Engineer: What are the two proteins, and how does the starting design sit?

Analyst: The target is a helix-turn-helix protein from Betaproteobacteria: MKLTPYGLCVRKIRLELGLALKDMAASLSVSSAYLSSIELGEKALSYKIGDQALAFLAPKISVEQYDELQTALAQSMKAVPVSELQVDERNLVAAFARKMSDGKGVPEEVLKWLKSGEVDDSH

The starting design is an 89-residue minibinder: SALMDFAERVLNQFGRDMKAILDKYGLDPATNEQASNALGYLIGRMFRATKAILHDDSGLTDEEKERMLEAARRSNLKALENVARSIAQ

Structure prediction before any mutation:
């Protein structure tokens, strides 16, 4: 078992900041064991955890460290069954990726989703 | 709105730039799983950043939001290029 690129990067950052794993885990509302297992590659790194880690660390680190962490997250992302993501987000990403190759602009469904940011779909 | 039109242009350029990076390193997301996974992650991040910027109501001007959109594009492209370089090695 081996630290993922994310695990290596984030552990170095926590050491430099003097932050404990438990403090970061608490801020992300997950257990220390779960967060450690992601860092060790024992559990899959999700989009949600990646976003939360960046958000937690961003105000505490330099631009260079932020870019390094974002790269490490992208390198550590495996074929995630995106069951954690809303089905529509996954479909939006796929639609964009298809049109990226064709140069045909931004899919209409992406534009609609962007406009609905504060939409209370759950009324 | 003018800000929404700007965001659309940023995303359009983001897509072209991502394709250019993958082409530069000879990576095809259809056949390279690492590239496919990184691409999906970074597109998703760009979408969420764009939506958060568009809907921010903390008093930022449209010009400030436009700069944030460009910064998000550049950060995600930098990450993709670093990943692509790593895969190609």
């Amino acid at each position: 078992m081996k630290l993922t690129p994310y695990g290596l990067c984030v552990r170095k950052i926590r050491l430099e900041l003097g932050l404990a794993l438990k403090d970061m885990a608490a801020s992300l509302s997950v257990s220390s064991a779960y967060l450690s297992s992601i860092e060790l590659g024992e559990k899959a790194l999700s989009y949600k955890i990646g976003d939360q880690a960046l958000a937690f660390l961003a105000p505490k680190i330099s631009v260079e460290q932020y870019d390094e962490l974002q790269t490490a997250l992208a390198q550590s992302m495996k074929a995630v069954p995106v069951s954690e993501l809303q089905v529509d987000e996954r479909n939006l990403v796929a639609a964009f990726a298809r049109k990226m190759s064709d140069g045909k602009g931004v899919p209409e469904e992406v534009l609609k989703w962007l406009k609905s940011g504060e939409v209370d779909d759950s009324h | 709105s003018a800000l929404m039109d700007f965001a659309e242009r940023v995303l359009n350029q983001f897509g072209r730039d991502m394709k250019a990076i993958l082409d530069k390193y000879g990576l095809d997301p259809a056949t390279n799983e690492q590239a496919s996974n990184a691409l999906g992650y970074l597109i998703g991040r760009m979408f969420r950043a764009t939506k958060a910027i568009l809907h921010d109501d903390s008093g930022l001007t449209d010009e400030e939001k436009e700069r944030m959109l460009e910064a998000a594009r550049r950060s995600n492209l930098k990450a993709l290029e670093n990943v692509a370089r790593s895969i190609a090695q």

Its second helix runs through the interface, placing F47 against a hydrophobic target patch around F96. The first helix reaches the target's M100 to K115, and the third lies along the target's D67 to Q75. All structures and outcomes here are model predictions, untested by experiment.

Engineer: The binder's K51 lies against target W113 and hydrogen-bonds to its backbone. What does K51W do?

Analyst: The modelled interface holds level. Tryptophan touches target W113, L114 and G117, perhaps making up for the lost bond.

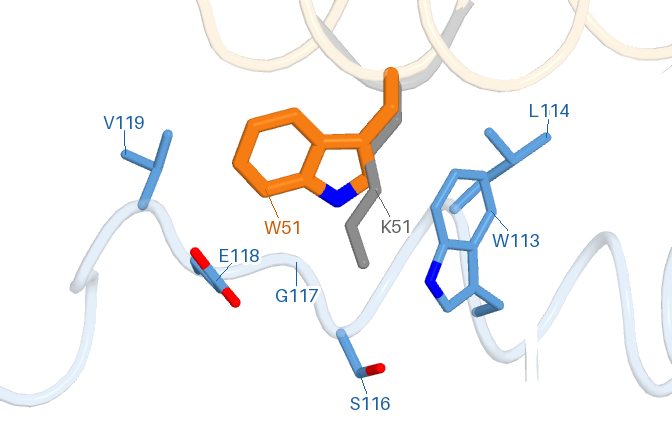
K51W beside target W113, L114 and G117, with the old side chain gray, the new orange and target residues blue. Dashes in these pictures mark polar contacts in a single prediction; a bond that most other predictions lack is treated as absent in the text.

Engineer: And R45Y? On the target, that arginine forms a salt bridge with D51, touches L54 and hydrogen-bonds to Y66.

Analyst: Predicted binding is about the same. Tyrosine keeps the target L54 and Y66 contacts and adds Q70, so the salt bridge seems dispensable.

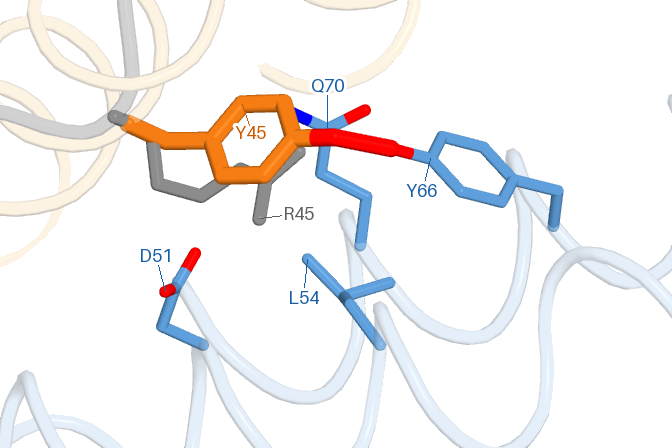
R45Y with target D51, L54, Y66 and Q70.

Engineer: L22F changes a first-helix residue that only grazes target M100.

Analyst: The modelled interface is much as before. Phenylalanine finds no lasting target contact.

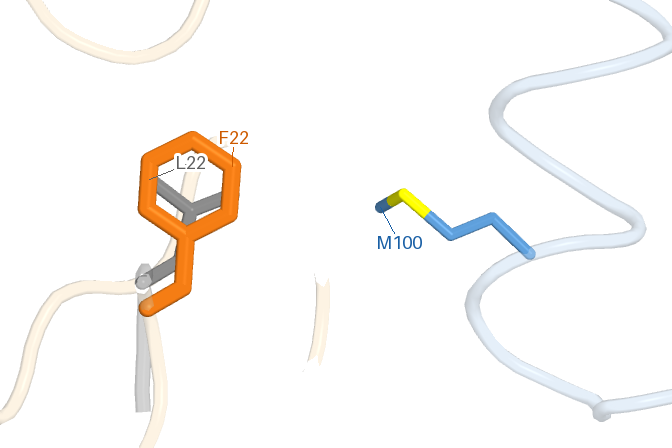
L22F near target M100.

Engineer: What about H55N, where histidine hydrogen-bonds to the target's L114 backbone?

Analyst: No real change is expected. Asparagine rests on target G117 instead, suggesting that bond matters little.

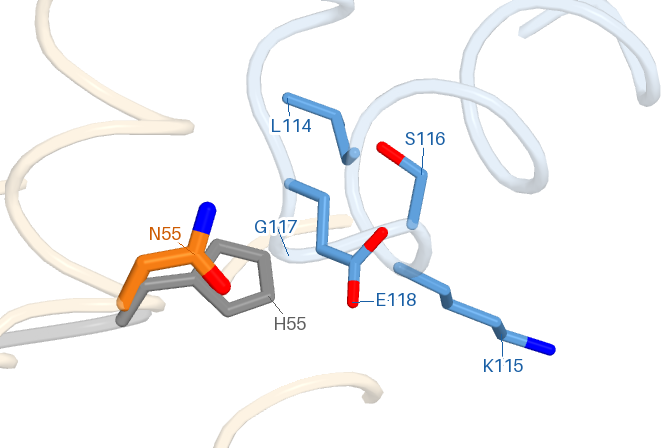
H55N with target L114 to E118.

Engineer: L11K/K51M replaces the leucine against target V106 and the lysine against target W113.

Analyst: This mutant is expected to be a far weaker binder, with no reliable placement on the target. Putting a charge against valine is a plausible cause, but the substitutions aren't separated.

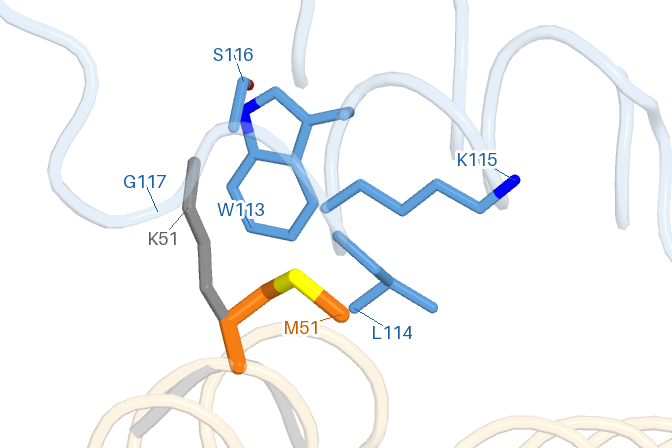
K51M laid onto the earlier design's pose, with target W113 to G117.

Engineer: How does E8D fare? The glutamate leans on target V106 and L111.

Analyst: About equally in the model. The shorter aspartate retains only target L111, apparently at little cost.

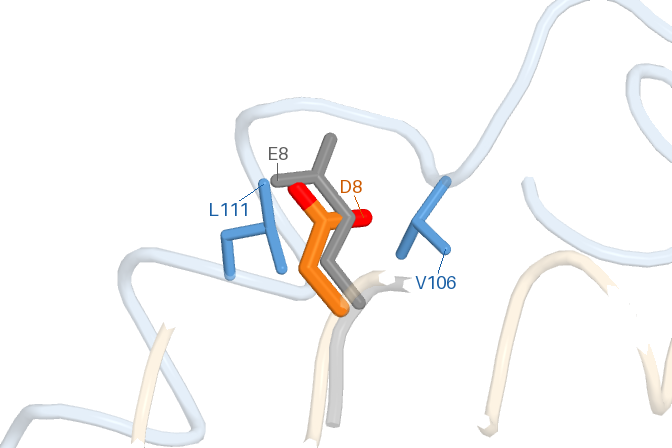
E8D with target V106 and L111.

Engineer: F14 sits against target F96. What happens with F14W?

Analyst: Predicted binding stays steady. The larger ring meets that same residue, and the starting sequence remains the working design.

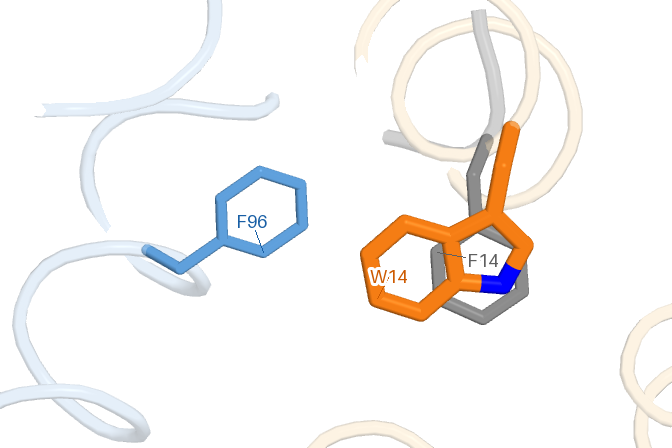
F14W beside target F96.

Engineer: R45K/F47Y changes the arginine paired with target D51 and the phenylalanine among target L92, V93, F96, V110 and W113.

Analyst: The modelled interface deteriorates. Lysine touches target L54 and Q70 without the old polar bonds, while tyrosine keeps only target F96 and V110. A hydroxyl may suit that oily patch poorly, though either substitution could be responsible.

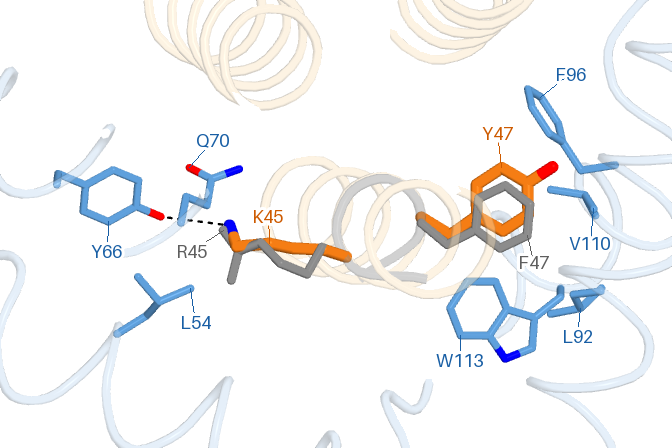
R45K/F47Y with target L54, Y66, Q70, L92, F96, V110 and W113.

Engineer: And F47R alone, in that same patch?

Analyst: It is expected to be a much weaker binder, and no dependable arrangement emerges. Burying a charge among hydrophobic side chains is probably too costly.

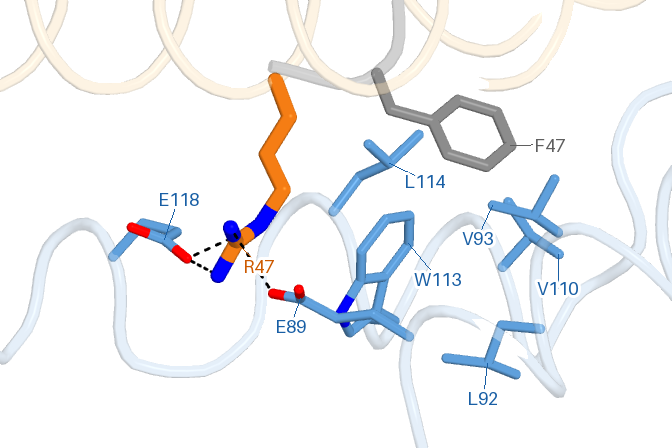
F47R with target E89, L92, V93, V110 and W113.

Engineer: The binder's Y41 touches target Y47, L73, A74 and M77, with a backbone hydrogen bond to Y47. What does Y41W do?

Analyst: The modelled interface improves, and this becomes the working design. Tryptophan keeps those contacts, adds target G50, L54 and Q70, and hydrogen-bonds to target D51. Its broader ring probably fills space that tyrosine leaves empty.

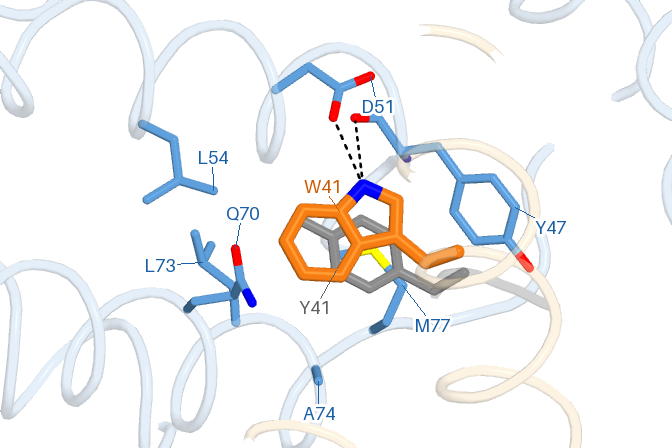
Y41W with target Y47, D51, L54, Q70, L73, A74 and M77.

Engineer: A79W replaces a third-helix alanine lying against target Q70.

Analyst: A weaker binder is expected. The ring reaches target L54, L73 and M77, and the binder shifts. Its W41 already uses that surface, so crowding is a likely explanation.

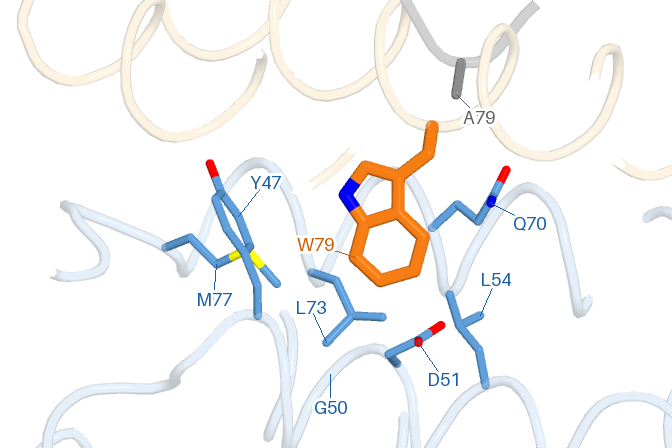
A79W with target Y47, L54, Q70, L73 and M77.

Engineer: What if E8A trims the side chain against target V106 and L111?

Analyst: The modelled interface is essentially unchanged. Alanine hardly reaches either, so those contacts look optional.

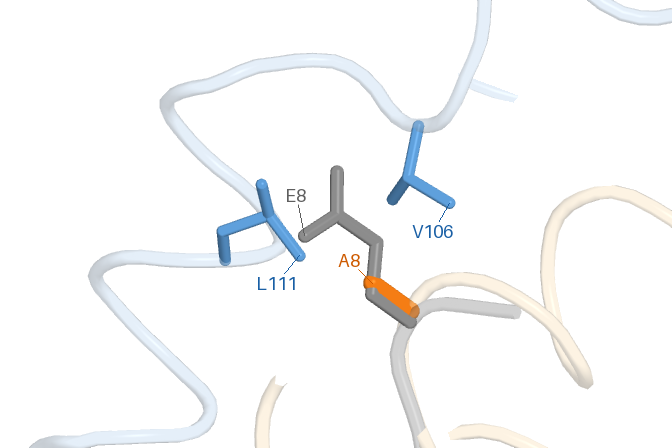
E8A with target V106 and L111.

Engineer: E8L/V83M changes that glutamate along with the third-helix valine against target A74 and Q75.

Analyst: The modelled interface deteriorates sharply. Leucine keeps target V106 and L111, but methionine has no stable contact, and the binder's N37 and A38 lose contacts too. Position 8 tolerates other substitutions, so I suspect methionine, without proof.

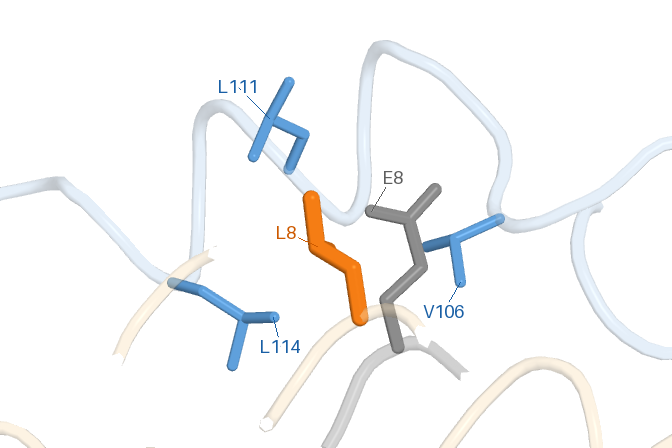
E8L with target V106, L111 and L114.

Engineer: In G15V/H55S, the glycine skims target F96 and M100, and the histidine bonds to the target backbone at L114 and S116.

Analyst: Predicted binding matches the working design. Valine settles against target F96 and M100, while serine only brushes target G117 and V119. Gains and losses may cancel.

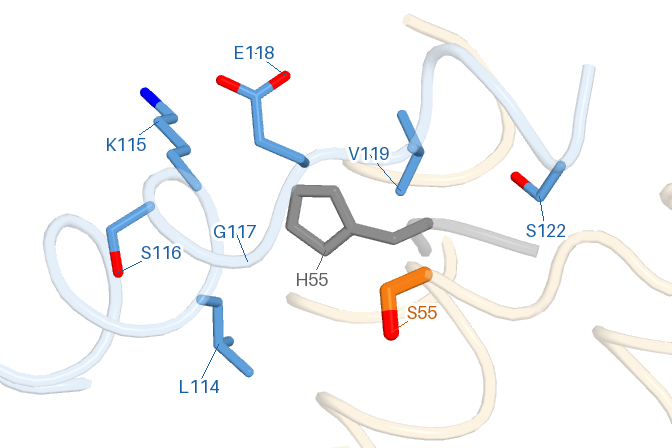
H55S with target L114 to V119.

Engineer: N76 now makes only glancing contact with target Q70. What about N76R?

Analyst: This mutant is expected to be a stronger binder and is carried forward. Arginine merely grazes target Y66 and Q70, so its own contacts don't explain the gain. Elsewhere, the binder's M18 picks up target F96 and M100.

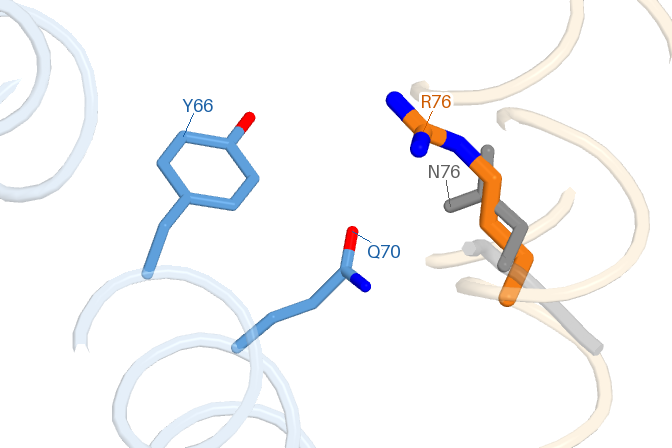
N76R with target Y66 and Q70.

Engineer: And V83H, replacing the valine on target A74 and Q75?

Analyst: A far weaker binder is expected. Histidine makes no sustained contact, and the binder's Q34 and N37 lose hydrogen bonds. Together with the methionine mutant, this suggests little room for a larger side chain.

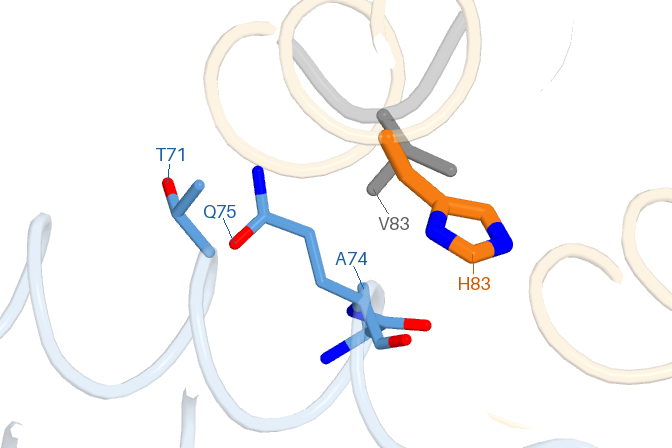
V83H with target T71, A74 and Q75.

Engineer: R45S/F47L replaces the arginine, now contacting target L54, Y66 and Q70, and the phenylalanine in the patch around target F96.

Analyst: The modelled interface improves, making this the working design. Serine scarcely reaches the target. Leucine keeps target L92, F96, V110 and W113, and the binder's L11 gains target F96. Smaller side chains may let the helices settle while the patch stays hydrophobic, but neither substitution can be credited alone.

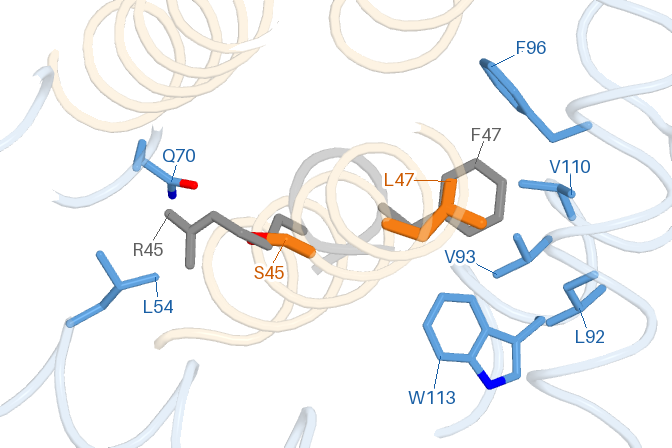
R45S/F47L with target L54, Q70, L92, V93, F96, V110 and W113.

Engineer: What about K78R/A79K? The binder's K78 forms a salt bridge with target D67, and its A79 touches target Q70 and T71.

Analyst: The modelled interface deteriorates severely. Arginine loses the bridge, the new lysine keeps only target Q70, and the binder's A38 and L42 leave target A74. Bulk at 79 may again interfere, though the arginine could contribute.

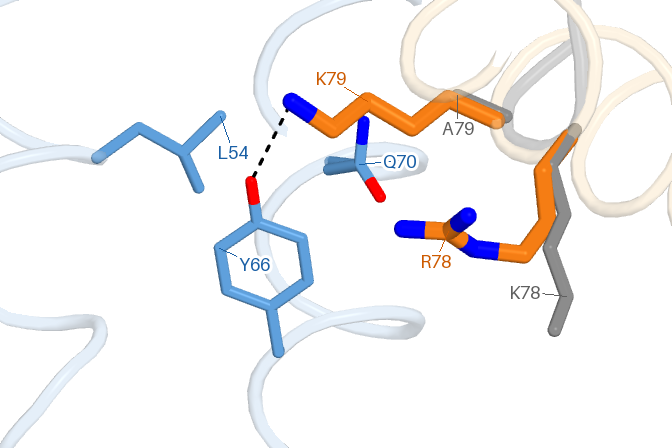
K78R/A79K with the old binder laid onto the new pose, beside target L54, Y66 and Q70.

Engineer: Which design comes out best overall?

Analyst: The one carrying Y41W/R45S/F47L/N76R, expected to be a far stronger binder than the start: SALMDFAERVLNQFGRDMKAILDKYGLDPATNEQASNALGWLIGSMLRATKAILHDDSGLTDEEKERMLEAARRSRLKALENVARSIAQ

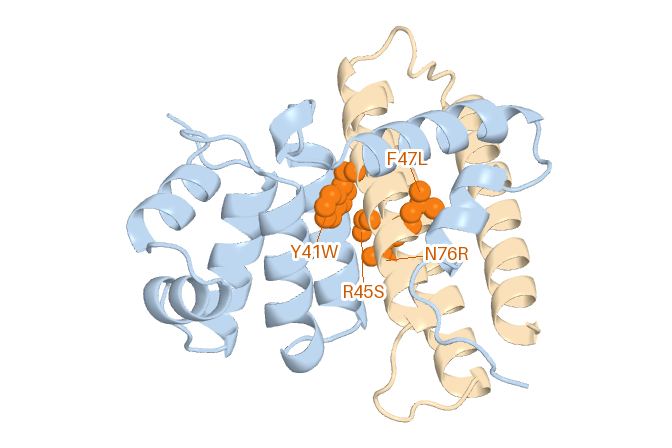
The final complex, with the target pale blue, the binder pale orange and the changed side chains as orange spheres.

Engineer: So what does this target want from a binder?

Analyst: The predictions favor two anchors on the binder's second helix: tryptophan at 41, spanning target Y47, L54, L73 and M77, and a nonpolar residue at 47, against target L92, F96, V110 and W113. Leucine serves there when paired with serine at 45. The binder's L11, F14, M18 and I43 add hydrophobic contact around target F96, while its R48 and K78 pair with target D51 and D67.

On the third helix, the predictions favor small residues at 79 and 83, plus arginine at 76 for unclear reasons. Binder positions 8, 22, 51 and 55 appear more forgiving. They argue against charge at binder position 47, possibly also at 11, and against bulk at 79 or 83.